# Tuning a minibinder against a bacterial SRPBCC family protein

Target, an SRPBCC family protein: MHIETDKVTVNKPAEEIFDYLADMNNFEQLLQNDKIEKVNTTADTCEFTIKGMAKIGLKTVERNRPEEIKIESFGKVPFNFEMNIHVKPAGDNTCEAYLTFDGKINPFMKMMVEKPMTNFLNMLAHKLAEIHNN

Starting binder, 70 residues: DKEVEAAYELLEYLKELRKELKKASGEDIEEISSEIRAVTFAIKIFIEFDDDVSEEVKRRLMRILKEILS

Backbone model:
């Protein structure tokens, strides 16, 4: 299952947004949502619970400044997945960012998961722009 | 619609997985448990983040899910 979010415009340089996202302690701010709880972070990891669901662990495995951050699932996740953050310069003090998600899931569950997961990941992408475009 | 039908099919599959777990031994315990977690997640993420399904249907699915997992 492959998901690509909306591309969001952020009114900050690509390097600044990359450095913000490269510190996973900042994911706590991205995950401020009434459906997300029990957020716990380090510089390299983020753990959280979608309300009523199992804990999800994210671990940064590669930082390719300023264009790409590679993230893998860890812990007792519902299925193993990779999540990549993409940041591209888009002019003076402006960048374009989006998330890609790749998960190993059977075709039957994919039919149920793909749309709501896309909705969730788009919420995170738009939250990034909301935080930085004030 | 097809997504709601799929949700009910996953609920039935979850029932069967829980029956199989009770009979399982060795490596099969973790394999079946992992599948139960994946199916439960699929139903819950659908309930929480789907934007086309009515709240009445979501409440019904959640009630059935809780009953299966109790």
């Amino acid at each position: 299952m492959h998901i690509e979010t909306d591309k969001v415009t952020v009114n900050k340089p690509a390097e600044e947004i990359f450095d913000y996202l490269a510190d996973m302690n900042n994911f706590e701010q991205l995950l401020q949502n009434d459906k997300i709880e029990k957020v716990n972070t380090t510089a390299d990891t983020c753990e959280f619970t979608i309300k009523g669901m199992a804990k999800i662990g994210l671990k940064t495995v590669e930082r390719n400044r300023p264009e790409e951050i590679k993230i893998e699932s860890f812990g007792k996740v519902p299925f193993n997945f990779e999540m990549n953050i993409h940041v591209k310069p888009a002019g003076d003090n402006t960048c374009e960012a989006y998330l890609t998600f790749d998960g190993k899931i059977n075709p039957f569950m994919k039919m149920m998961v793909e749309k709501p997961m896309t909705n969730f990941l788009n919420m995170l992408a738009h939250k990034l722009a909301e935080i930085h475009n004030n | 619609d097809k997504e709601v039908e799929a949700a009910y099919e996953l609920l039935e599959y979850l029932k069967e997985l829980r029956k199989e777990l009770k009979k399982a031994s060795g490596e099969d315990i973790e394999e079946i448990s992992s599948e139960i977690r994946a199916v439960t997640f699929a139903i819950k993420i659908f309930i929480e983040f789907d934007d086309d399904v009515s709240e009445e249907v979501k409440r019904r699915l959640m009630r059935i899910l809780k009953e299966i997992l109790s």

The target site is largely hydrophobic. It includes helical residues F108, M109, M112, V113 and P116, strand residues I50 and M53, and loop residues P78 and F79, along with the lysines K35, K51, K76 and K115. The binder meets it mainly through helix 2.

All structures and binding effects here are computed estimates, with no experimental test behind them. Each variant makes one swap in the template, the best design so far.

## 1. L10K

Problem: What does L10K do in binder helix 1?

Solution: Predicted binding is about the same, so the template stays. Lysine keeps leucine's contacts with target F108 and M112 and adds M109, probably through its hydrocarbon stem, while neighboring contacts are both gained and lost.

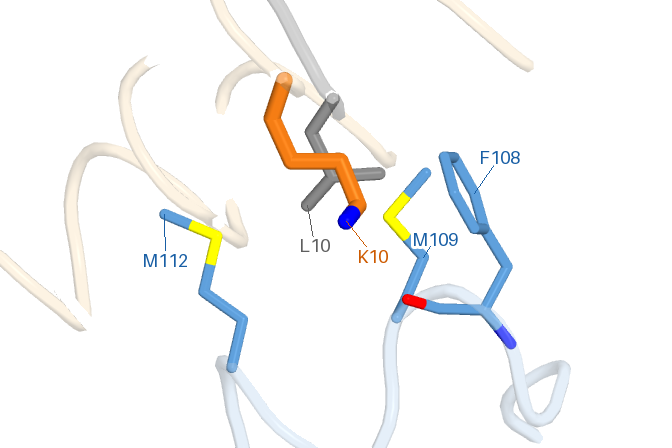
L10K, with the old side chain gray, the new one orange, and target F108, M109 and M112 blue. Only one of the repeated predictions is pictured each time, with dashes for its possible hydrogen bonds; the text follows the consensus of the predictions, so the two can differ.

## 2. A38E

Problem: How does A38E fare in helix 2?

Solution: This variant is expected to be a stronger binder and becomes the template. Alanine touches only target M109. Glutamate also reaches I105 and hydrogen-bonds to the N106 backbone, so its extra reach plausibly helps.

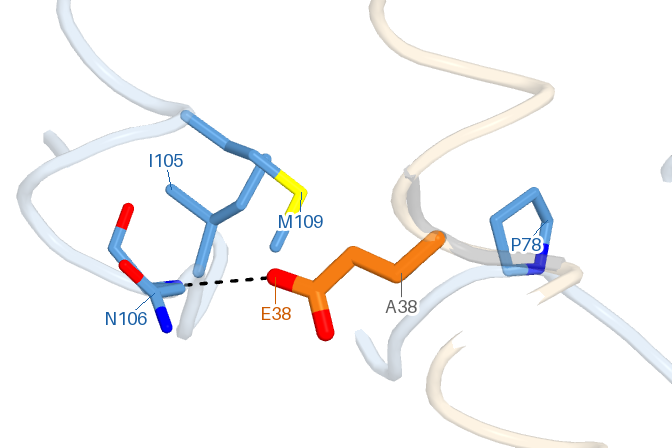
A38E with target P78, I105, N106 and M109.

## 3. A6L

Problem: What follows from A6L in helix 1?

Solution: Expected binding hardly moves, and alanine stays. Leucine extends the contact from target M112 to M111 as well, without evident benefit.

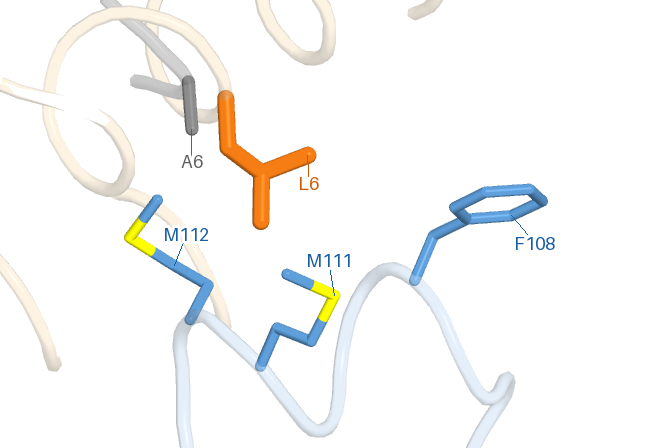
A6L with target F108, M111 and M112.

## 4. F46L

Problem: What happens when F46L removes a ring from helix 2?

Solution: A weaker binder is expected, so the swap is dropped. Both side chains rest on target M112, though the ring may fit it better. Elsewhere, binder D50 loses its salt bridge to target K115, while binder R37 escapes a like-charge encounter with target K76.

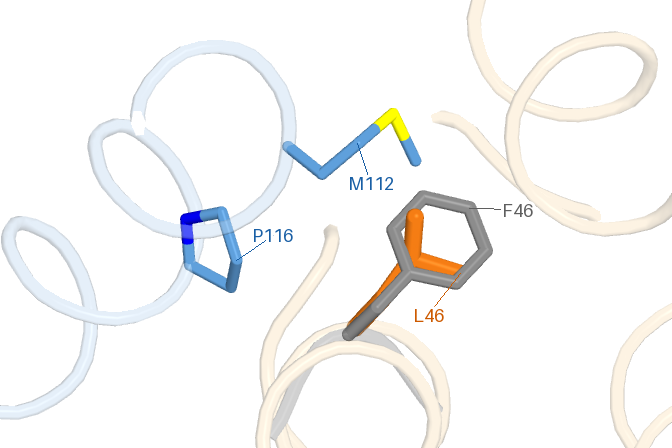
F46L with target M112 and P116.

## 5. E35F

Problem: Does E35F in helix 2 change anything?

Solution: The prediction is much the same, and the template stands. Glutamate only grazes target N106 and M109, and phenylalanine finds no lasting partner.

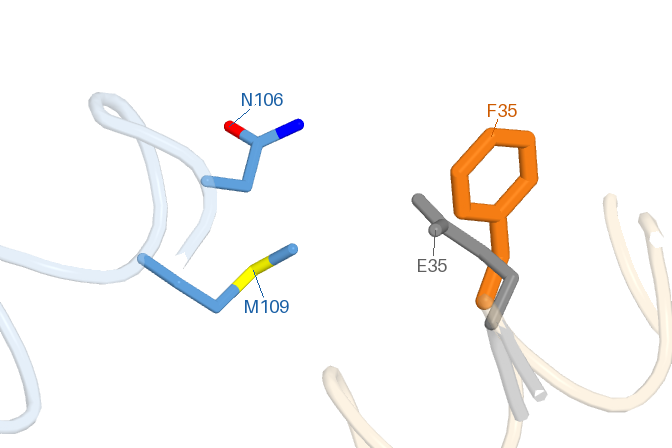
E35F with target N106 and M109.

## 6. F46W

Problem: How does a larger ring, F46W, fare in helix 2?

Solution: The variant is expected to be a weaker binder and is set aside. Tryptophan keeps target M112 and adds P116, but binder D50 loses its salt bridge to target K115. The added bulk may unsettle this template locally.

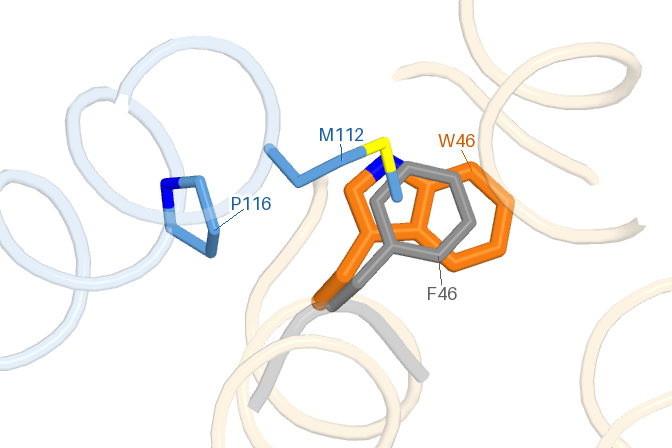
F46W with target M112 and P116.

## 7. E3H

Problem: What does E3H do early in helix 1?

Solution: Binding is predicted to be similar, so glutamate stays. It only brushes target M112 and K115, whereas histidine settles against M111. Binder D50 again loses its salt bridge, suggesting that this loss alone cannot explain the position 46 results.

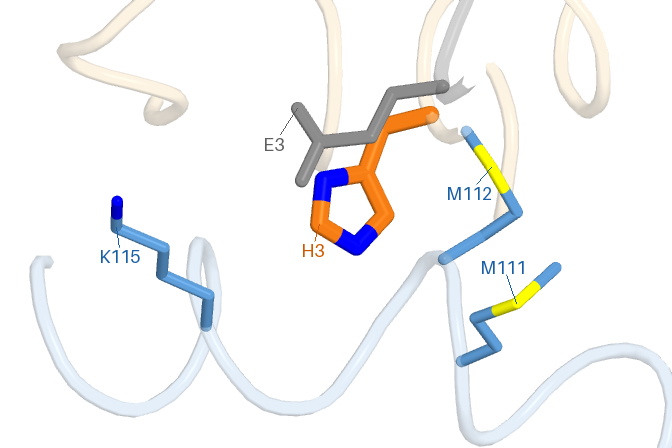
E3H with target M111, M112 and K115.

## 8. S33E

Problem: What comes of adding a charge to helix 2 with S33E?

Solution: No real change in binding is expected, and serine remains. Neither side chain makes sustained contact with the target.

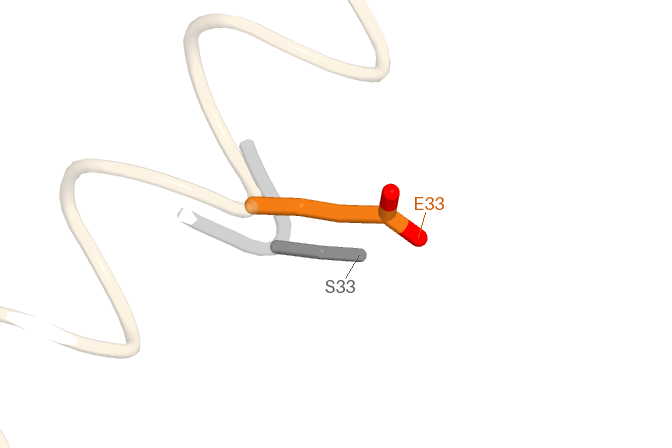
S33E, with no target residue near enough to draw.

## 9. K44L

Problem: What comes of removing a charge from helix 2 with K44L?

Solution: The variant is expected to be a far stronger binder and becomes the template, retaining A38E. Lysine touches target M53 and hydrogen-bonds to the G52 backbone. Leucine gives up that bond but lies against target I50, K51 and M53, and binder M62 and L65 now meet M53 too. Although some other contacts are lost, a nonpolar side chain seems to suit this patch.

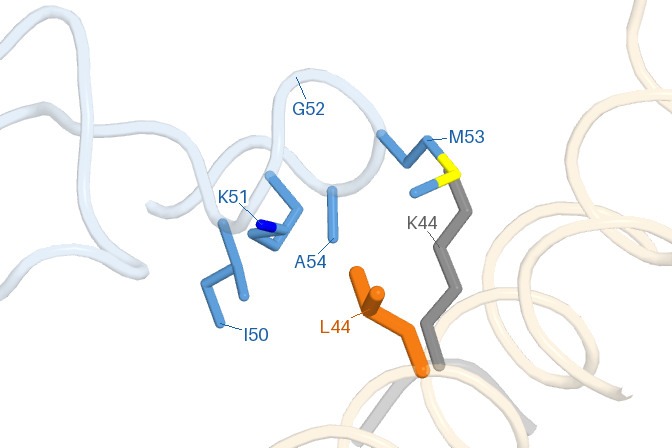
K44L with target I50, K51, G52, M53 and A54.

## 10. E48L

Problem: One helical turn along, what does E48L do?

Solution: Predicted binding holds level, leaving the template unchanged. Leucine loses the salt bridge to target K35 but still touches K35 and K51, so the charge pair appears dispensable.

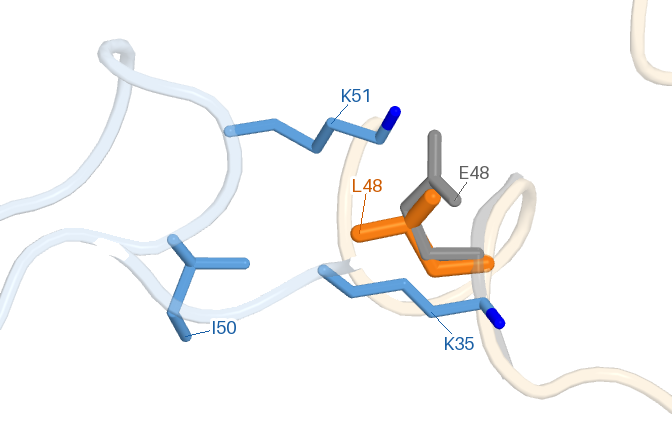
E48L with target K35, I50 and K51.

## 11. F41I

Problem: How does F41I fare in helix 2?

Solution: A far weaker binder is expected, and phenylalanine stays. Its ring spans target I56, P78, F79 and V113. Isoleucine keeps P78 and F79 and gains A54, but misses I56 and V113. The shorter, branched side chain probably underfills this hydrophobic space.

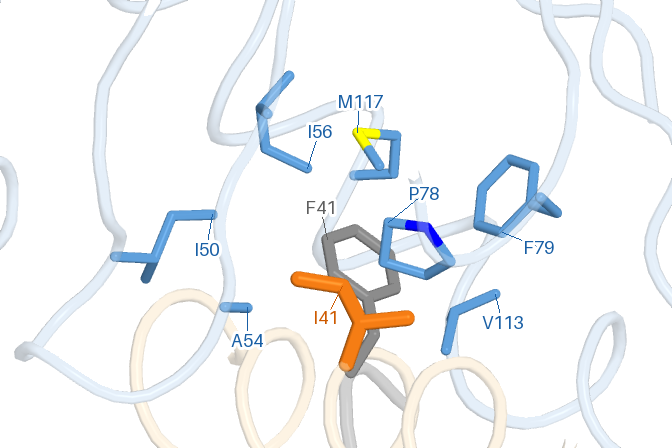
F41I with target A54, I56, P78, F79 and V113 among its neighbors.

## 12. L44P

Problem: What is the effect of L44P in helix 2?

Solution: This variant is expected to be a much weaker binder and is discarded. Proline keeps target M53 but loses I50 and K51, and binder E38 loses its hydrogen bond to target N106. Lacking a backbone NH, proline may also distort the helix here.

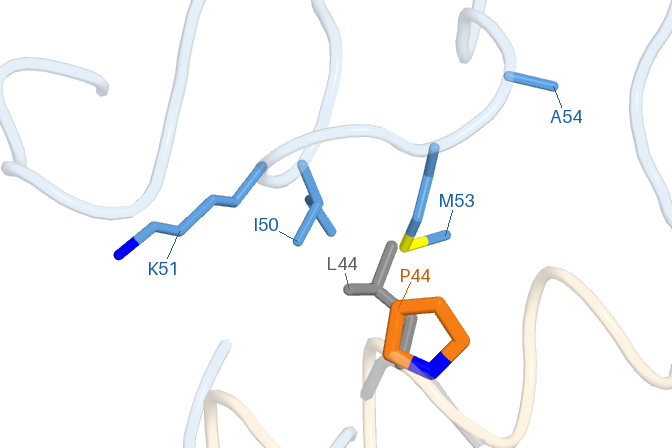
L44P with target I50, K51, M53 and A54.

## 13. I45M

Problem: Does I45M in helix 2 make a difference?

Solution: An equally strong binder, roughly, is expected, so isoleucine stays. Methionine keeps target P116 and M117 and trades V113 for F120, apparently an even hydrophobic exchange.

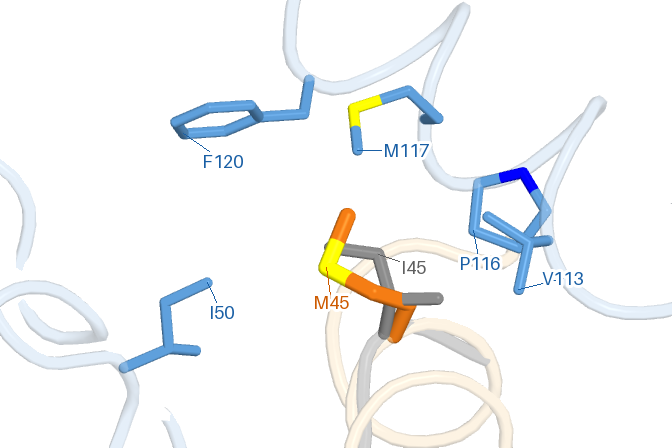
I45M with target I50, V113, P116, M117 and F120.

## 14. E38P

Problem: What is the effect of E38P in helix 2?

Solution: Modeled binding is about the same, and glutamate is retained. Proline keeps target M109 and gains P78, but loses I105 and the N106 hydrogen bond. That bond therefore seems optional, and packing beyond alanine's reach may be what both residues offer.

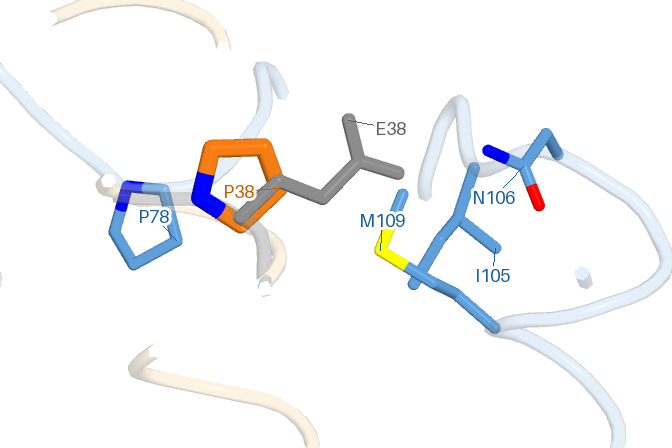
E38P with target P78, I105, N106 and M109.

## 15. I32V

Problem: What happens when I32V trims a side chain in helix 2?

Solution: Expected binding is essentially unchanged, and the template stands. Neither residue consistently touches the target.

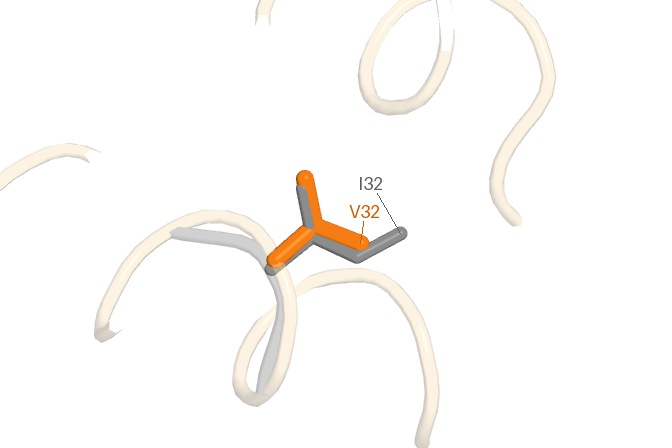
I32V, with no target residue close enough to show.

## 16. F46W

Problem: How does F46W fare now that the template carries K44L?

Solution: This time a comparable binder is expected, and phenylalanine stays. Tryptophan again adds target P116 to M112. These contacts do not explain why the earlier penalty disappears, but a swap's effect can depend on its template.

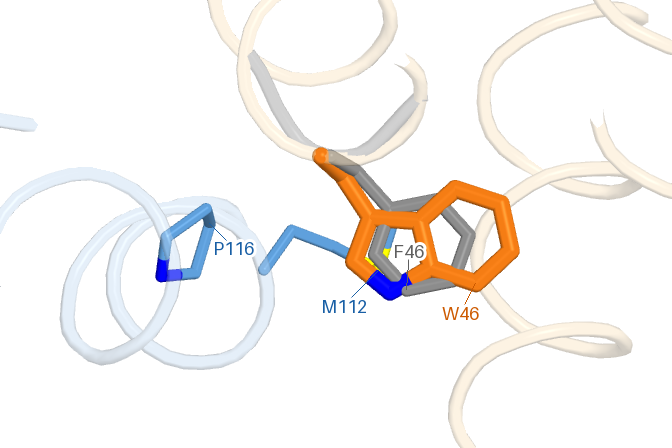
F46W on the K44L template, with target M112 and P116.

## 17. K66E

Problem: What does the charge reversal K66E do in helix 3?

Solution: Predicted strength barely differs, so lysine remains. Both side chains lean on the uncharged target M53, which plausibly has little preference between them.

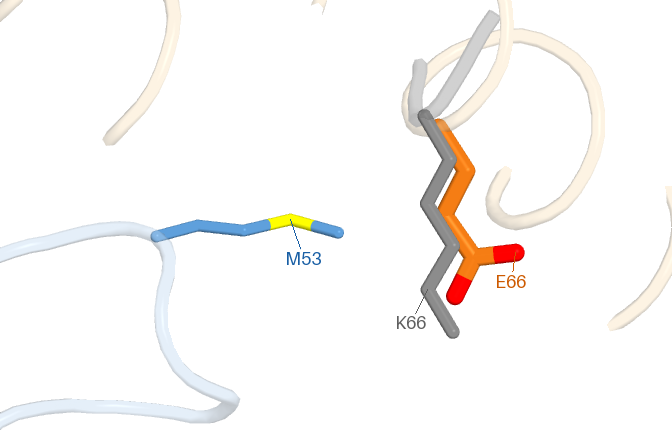
K66E with target M53.

## What this target wants

The best design carries A38E and K44L. It is expected to be a far stronger binder than the start, and its interface is modeled with confidence.

Final binder: DKEVEAAYELLEYLKELRKELKKASGEDIEEISSEIREVTFAILIFIEFDDDVSEEVKRRLMRILKEILS

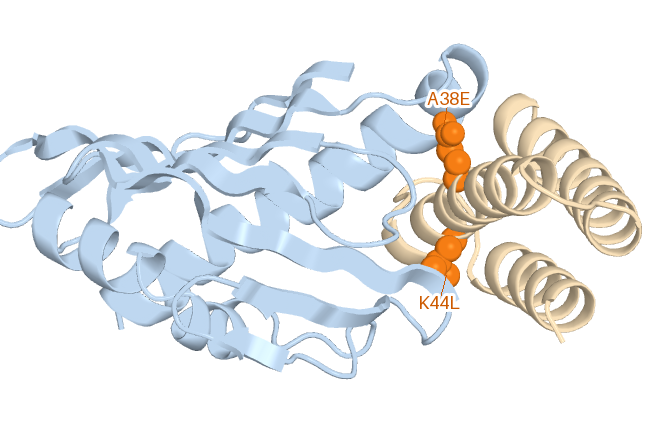
The final complex, with the target pale blue, the binder pale orange, and the A38E and K44L side chains as orange spheres.

The predictions favor a largely hydrophobic face on binder helix 2. The clearest preferences are phenylalanine at 41, reaching target I56, P78, F79 and V113, and leucine at 44, against target I50, K51 and M53. Position 38 favors glutamate over alanine, with proline doing about as well as glutamate. Position 45 accepts isoleucine or methionine, and phenylalanine is the safest choice at 46.

Binder F49 and helix 3 supply further packing, and binder D51 and D52 pair with target K115, though no swap tests F49 or these aspartates.

The predictions argue against isoleucine at 41, lysine or proline at 44, and leucine at 46, where tryptophan is at best neutral. The swaps tried in helix 1 or away from the interface offer no expected gain.